Mutating a nanobody against Treponema BamD

The target is the outer membrane protein assembly factor BamD (BamD/ComL family) from Treponema: MKVTSIKKIFITLALAAVFASCASTPKEIPQDLTAQELIQKGQTEFENGRYKASLRYYNAVTERFAGEPAVYVEATYEIGHLFMKQKKYDKAEAVFQDLIDLYAAAQPGTLPGSYRKLSELEMEKIQAKKQ

The starting nanobody, numbered sequentially along its chain, is: QVQLQESGGGLVQPGGSLRLSCAASGSLSGVIYMGWYRQAPGKQREQVATIFADGTTGYADSVKGRFTISRDNAKNTVYLQMNSLKPEDTAVYYCNAVVNRGGIYTEKSWGQGTQVTVSS

Folding the sequences together gives this model.
Amino acid sequence: MKVTSIKKIFITLALAAVFASCASTPKEIPQDLTAQELIQKGQTEFENGRYKASLRYYNAVTERFAGEPAVYVEATYEIGHLFMKQKKYDKAEAVFQDLIDLYAAAQPGTLPGSYRKLSELEMEKIQAKKQ
Amino acid sequence: QVQLQESGGGLVQPGGSLRLSCAASGSLSGVIYMGWYRQAPGKQREQVATIFADGTTGYADSVKGRFTISRDNAKNTVYLQMNSLKPEDTAVYYCNAVVNRGGIYTEKSWGQGTQVTVSS
């Protein structure tokens, strides 16, 4: 019967589409990207609500550019902010505390001052939520 | 793992000088900063001087102008030149290193400490 063949085709296509949409693998992040490019890709994924992908780009910054403190603190702050958005307050607290400690180790004015202030504000928000 | 070996501590008269050395070995990729902290009896451990991978430095107010941190990249060694020493500088001096090991994971390593005694 002609109708039975059409139904089998639609069922097969639907199963393939479901499996294809569920079969996600971790992306390999190119080694030749700059810190600025990685941060921009992390921000784009964040804005699209893809928090795992955003985290992978920011982690690439902290892992590859620990030797550049200014970009390191920027990426680290964004990771803390990602944890805040996901309500992972224990992880966010650890990240912001590490940032505050890193700023305490530096001379005032040698690192971007905005991330210190933002980290302190995020810590205040975390402490308010624990009460 | 980072291993830190301190040397150069000792007994010195007020106004004297000492140079501390901290040789780092092991897994040195990902170093964010190295530095010197000190702890006097009955006091909390406090920052003395730090040096970041890009050469940026930090100093405690109490040592500015008297102490200088430097690094020999070829030897993976950090130095603390301590001039115009005061009895208040008497403490155990610890070298430390802070290293990124992946993502947000940092490893903090400490040496065993070296005693500096400034006798009045």

All structures and binding outcomes here are predictions from modeled complexes, not measurements.

What happens when the binder's CDR3 takes N100K and Y105F? The pair is predicted to be beneficial, and this variant becomes the current lead. Asn100 hydrogen-bonded to the target's Tyr72, whereas the longer Lys100 reaches its Asn59 and Thr62 while lying against Glu63 and Tyr72. Tyr105 had no stable contact, but Phe105 settles against the target's Phe83, Lys91, Ala94 and Val95, a largely nonpolar patch that may suit a ring without a hydroxyl. Either mutation could account for the gain.

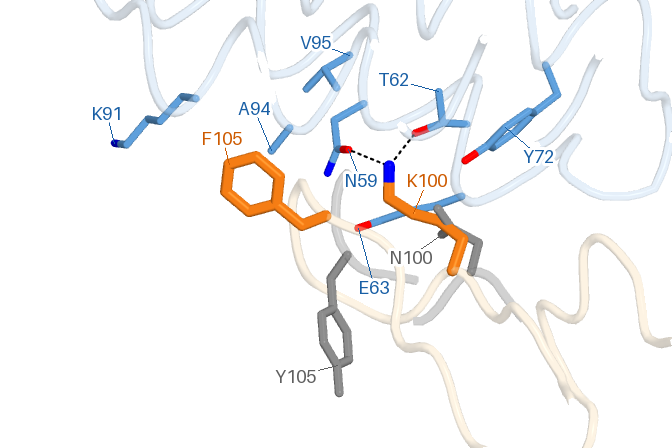
N100K and Y105F near the target's Asn59, Thr62, Tyr72 and Val95, with old side chains gray, new ones orange and target residues blue. Only one of the repeated predictions is pictured each time, with dashes for its possible hydrogen bonds; some don't hold up in repeat predictions, and the text doesn't count them.

What if both are reversed, with K100N and F105Y, and I104L is added? The variant is predicted to bind much more weakly. Asn100 reaches only the target's Tyr72, and Tyr105 leaves the nonpolar patch. Leu104 keeps the target's Phe83 but exchanges Leu55 and Asn59 for Ile79. The reversals may explain the loss, so leucine's own effect is unclear.

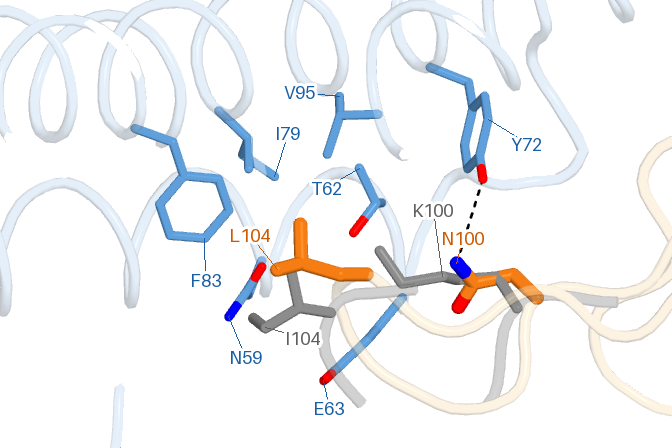
K100N and I104L near the target's Asn59, Tyr72, Ile79 and Phe83.

How does G30W in CDR1 fare alongside F105I? Together they are predicted to be severely damaging, and the complex cannot be modeled with confidence. Gly30 only grazed the target's Ala66. Tryptophan may not fit there, or isoleucine may cover the Ala94 and Val95 patch less well than a flat ring.

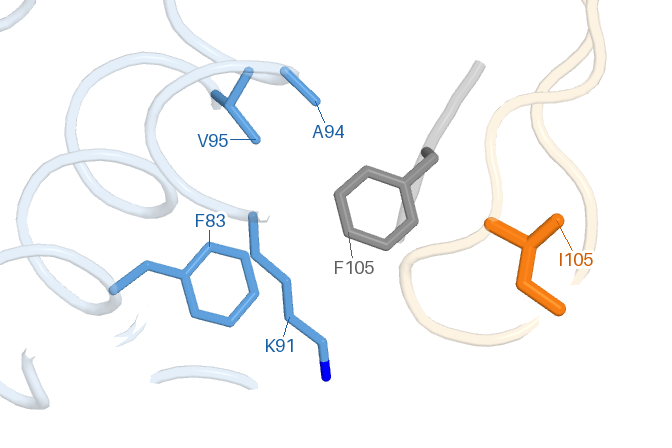
F105I near the target's Phe83, Lys91, Ala94 and Val95.

What does removing a CDR1 hydroxyl with Y33F do? It is predicted to be strongly deleterious. The ring keeps the target's Leu102 and Ala105 and adds Ala106, but the binder shifts: its Thr50 and Phe52 lose their packing on Ala105, and Phe52 also leaves Ala106. Tyr33 showed no hydrogen bond, so the cost may lie in this rearrangement.

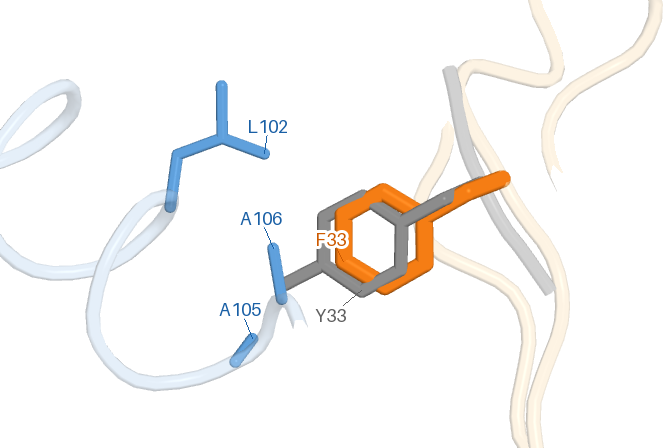
Y33F near the target's Leu102, Ala105 and Ala106, with the old binder laid onto the new pose.

Can CDR2 accept D54T? The change is predicted to be highly damaging. Threonine rests on the target's Pro69 just as aspartate did, so the local contact does not explain the result. Farther away, the binder's Lys100 loses its hydrogen bonds to Asn59 and Thr62, and its Phe52 leaves Ala105.

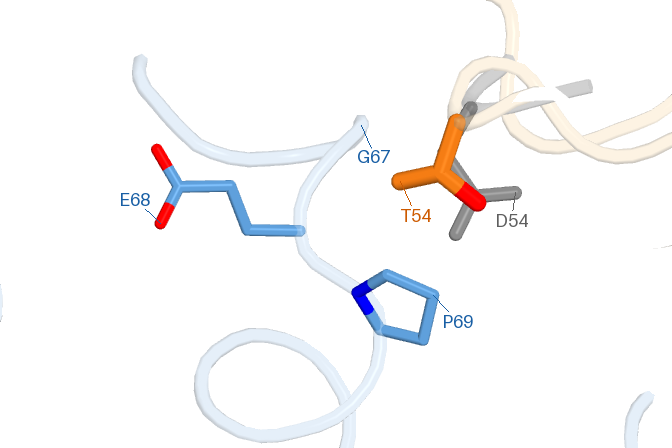
D54T near the target's Gly67, Glu68 and Pro69.

What about G30Y, Y33K and A53G together? Binding is predicted to be far weaker, with no reliable placement of the binder. Tyr33 lay against the target's Leu102 and Ala105, a nonpolar surface probably ill suited to lysine's charge. Gly30 and Ala53 only skimmed the target's Ala66 loop, but changing them could alter the binder's own loops, so the cause is unresolved.

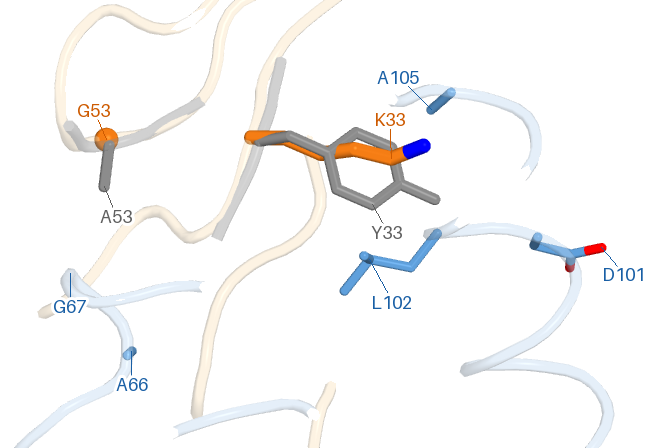
Y33K and A53G near the target's Ala66, Gly67, Leu102 and Ala105, with the variant laid onto the earlier design's pose.

How do two CDR3 histidines, K100H and G103H, compare? They are predicted to be deleterious. His100 hydrogen-bonds to the target's Thr62 and Tyr72, and His103 takes over the bond to Asn59 from a position that had little contact. However, the binder's Ile104 trades Leu55 and Asn59 for Val95, and its Phe105 loses Phe83. The new bonds may not make up for the disturbed packing.

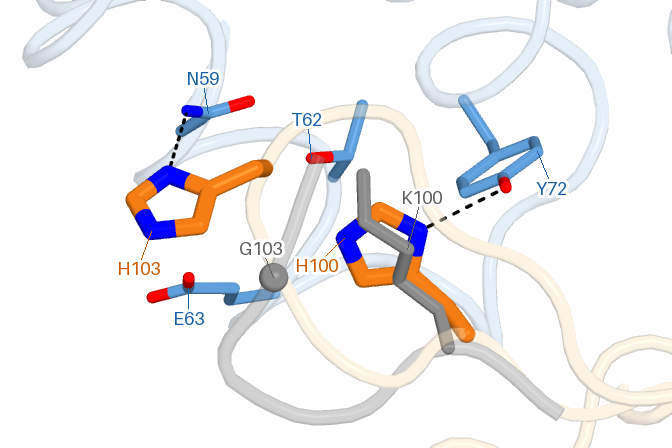
K100H and G103H near the target's Asn59, Thr62, Glu63 and Tyr72.

What follows from Y33L with G58Y in CDR2? The combination is predicted to be very damaging and yields no trustworthy complex. Leucine removes the ring that met the target's Leu102 and Ala105. Gly58 sat at the edge of its Ala105 to Gln107 stretch, where tyrosine may lack room. Either could be responsible.

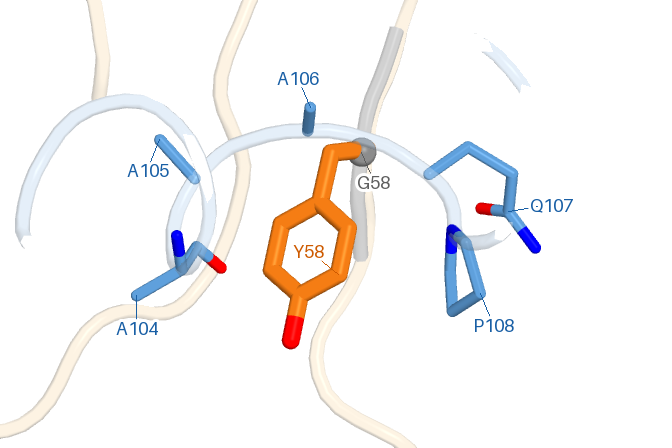
G58Y near the target's Ala105, Ala106 and Gln107, with the variant laid onto the earlier design's pose.

What does a larger side chain in CDR2, F52W, do? The variant is predicted to bind far more weakly, and its position on the target is uncertain. Phe52 sat among the target's Pro69, Leu102, Ala105 and Ala106. Tryptophan's double ring is plausibly too bulky for that space.

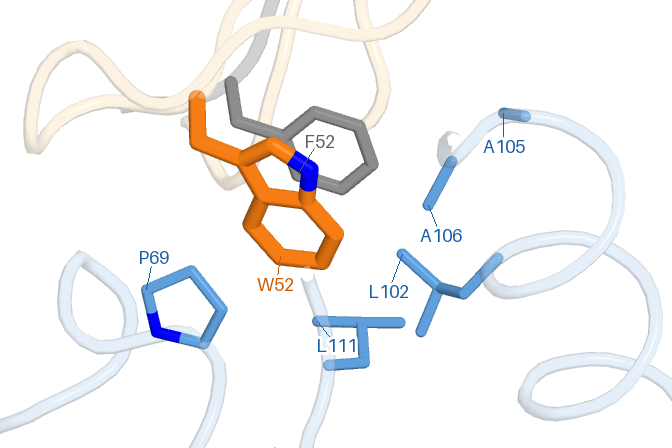
F52W near the target's Pro69, Leu102, Ala106 and Leu111.

And a smaller one, F52L? This mutation is predicted to be advantageous and joins the current lead. Leu52 keeps the target's Pro69, Leu102 and Ala106, giving up Ala105. The binder's Ile32 now reaches Leu102 and its Thr106 reaches Asp98, although Lys100 leaves Tyr72. Taken with the tryptophan result, this suggests that a compact hydrophobic side chain lets neighboring residues seat better.

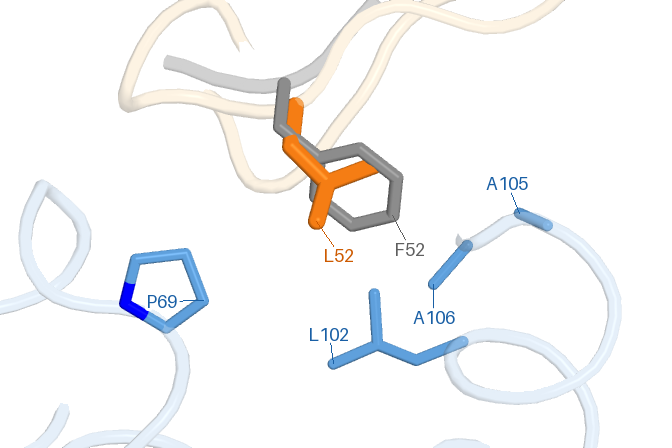
F52L near the target's Pro69, Leu102, Ala105 and Ala106.

What is the effect of K100S with F105Y? It is predicted to be strongly deleterious. The short Ser100 bonds to the backbone of the target's Thr62 and touches Tyr72, but loses lysine's bond to Asn59. Tyr105 again makes no lasting contact, consistent with its hydroxyl being unwelcome on the nonpolar patch, though the two effects cannot be separated.

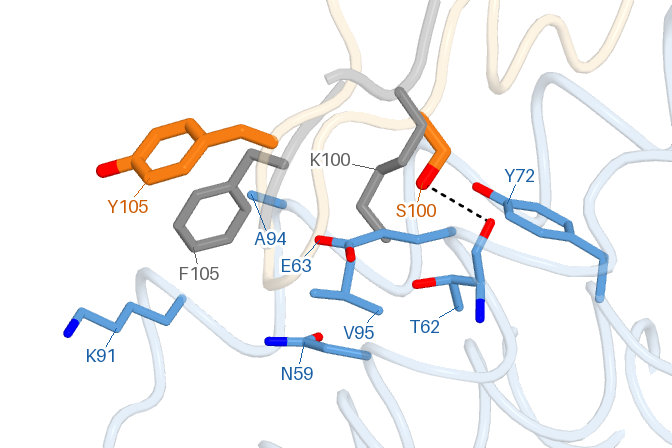
K100S and F105Y near the target's Asn59, Thr62, Tyr72, Ala94 and Val95.

How does Y33F behave when joined by V99R and I104P in CDR3? This variant is predicted to bind more tightly and becomes the current lead, carrying all three mutations forward. The binder shifts, and Pro104 rests on the target's Thr76, Ile79 and Val95, whereas Ile104 met Leu55, Asn59 and Phe83. Proline may stiffen the loop in a shape that fits these helices. Phe33 adds Ala106 to its contacts, and the binder's framework Tyr37 replaces Thr50 in bonding to the target's Ala105 backbone. Neither valine nor arginine at 99 has a steady contact. No single mutation can be credited, but Y33F, so costly alone in an earlier lead, can be accommodated here.

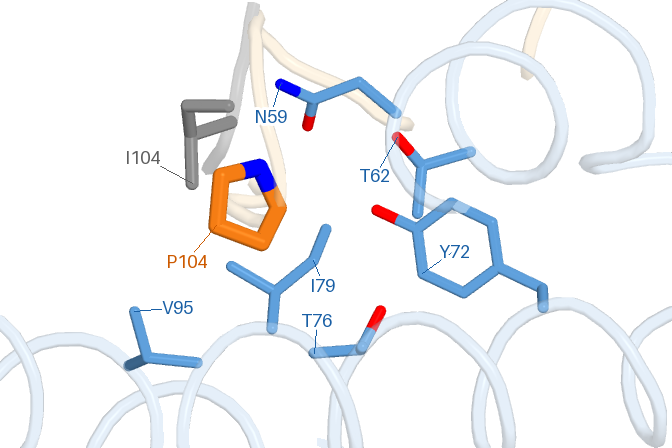
I104P near the target's Asn59, Thr76, Ile79 and Val95, with the old binder laid onto the new pose.

Does adding a negative charge to CDR2 with T57D matter? It is predicted to be neutral, and the current lead stays. Both side chains merely brush the target's Thr110, which probably leaves little to gain or lose.

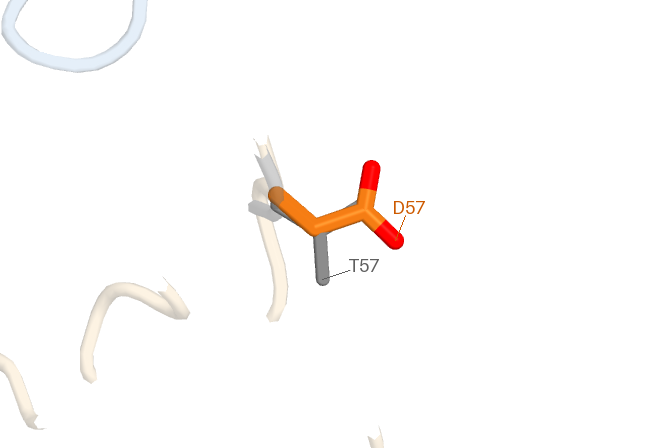
T57D, with no target residue close enough to be drawn.

What about positive charges in CDR3, from G102R and F105K? The pair is predicted to be damaging. Like glycine, Arg102 hardly reaches the target's Glu63. Lys105 gives up phenylalanine's packing on Ala94, Val95 and Asp98 and forms no salt bridge, while the binder's Pro104 loses Thr76. Nearby acidic residues apparently do not guarantee that a positive charge finds a partner.

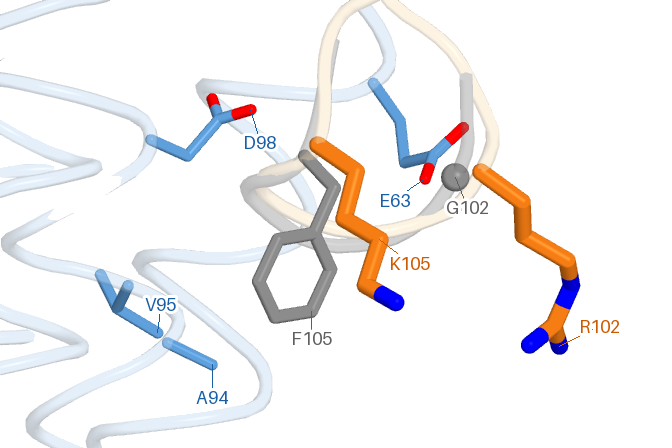
F105K and G102R near the target's Glu63, Ala94, Val95 and Asp98.

How does CDR2 respond to T50L, L52N and Y59H? The set is predicted to be severely deleterious. Leu50 cannot keep threonine's hydrogen bond to the target's Gln107 backbone. Asn52 bonds to the backbone of Thr110 but loses leucine's packing on Thr110 and Leu111, and the binder's Tyr37 loses its bond to Ala105. Position 59 stays peripheral. Swapping polar and nonpolar character at 50 and 52 probably mismatches this target loop.

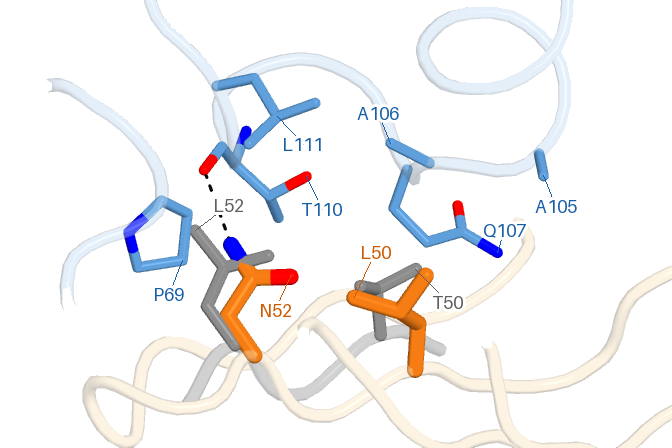
T50L and L52N near the target's Pro69, Gln107, Thr110 and Leu111.

What does K100R change? It is predicted to be tolerated, with no clear gain, so lysine stays. In the current lead, Lys100 forms a salt bridge with the target's Glu63. Arg100 still lies along Glu63 and Tyr72 but bonds to the Thr62 backbone instead, apparently an even trade.

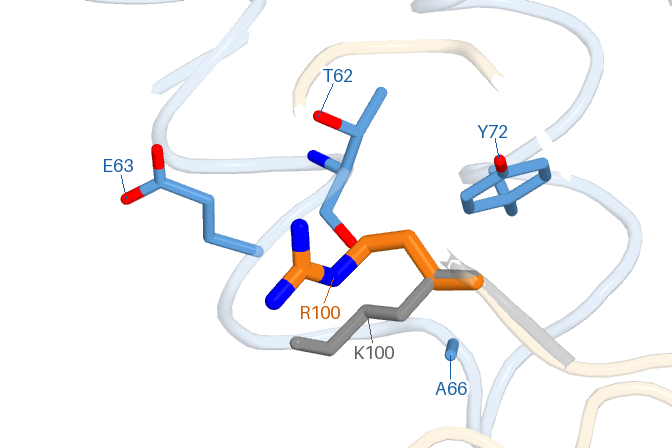
K100R near the target's Thr62, Glu63, Ala66 and Tyr72.

The best design overall carries Y33F, F52L, V99R, K100K's retained lysine from N100K, I104P and Y105F. Its interface is modeled with confidence, and it is predicted to bind much more tightly than the starting nanobody.

Its sequence is: QVQLQESGGGLVQPGGSLRLSCAASGSLSGVIFMGWYRQAPGKQREQVATILADGTTGYADSVKGRFTISRDNAKNTVYLQMNSLKPEDTAVYYCNAVRKRGGPFTEKSWGQGTQVTVSS

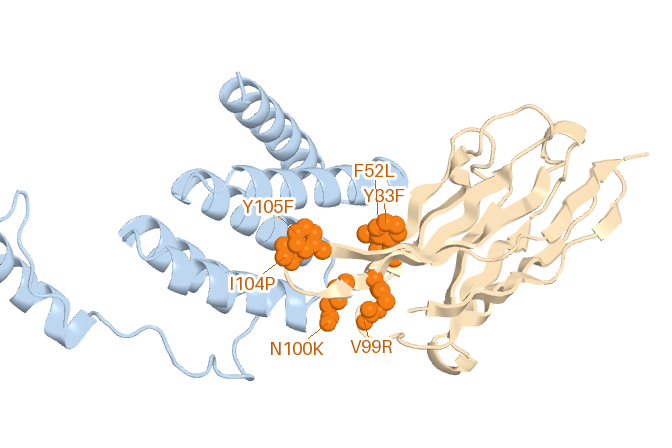
The final complex, with the target pale blue, the binder pale orange and side chains that differ from the start as orange spheres.

What does this target want from a binder? Against its helices, the predictions favor a long, positive side chain at binder position 100, beside Glu63 and Tyr72. They also favor nonpolar packing from Pro104 on the target's Thr76, Ile79 and Val95, and from Phe105 on Ala94 and Val95, although neither residue was tested alone.

Around the target's Pro69 and its Leu102 to Leu111 stretch, the predictions favor a compact hydrophobic residue at binder position 52 and an aromatic ring at 33, with the choice of ring depending on the other mutations. The binder's Tyr37, Gln47 and Thr50 supply hydrogen bonds to the target's backbone there, while position 57 tolerates a charge.

The predictions argue against tryptophan at binder position 52 and threonine at 54. On the weaker evidence of combined mutations, they also disfavor bulky replacements for the glycines at 30, 58, 102 and 103, short side chains at 100, leucine at 50, asparagine at 52, and losing phenylalanine at 105.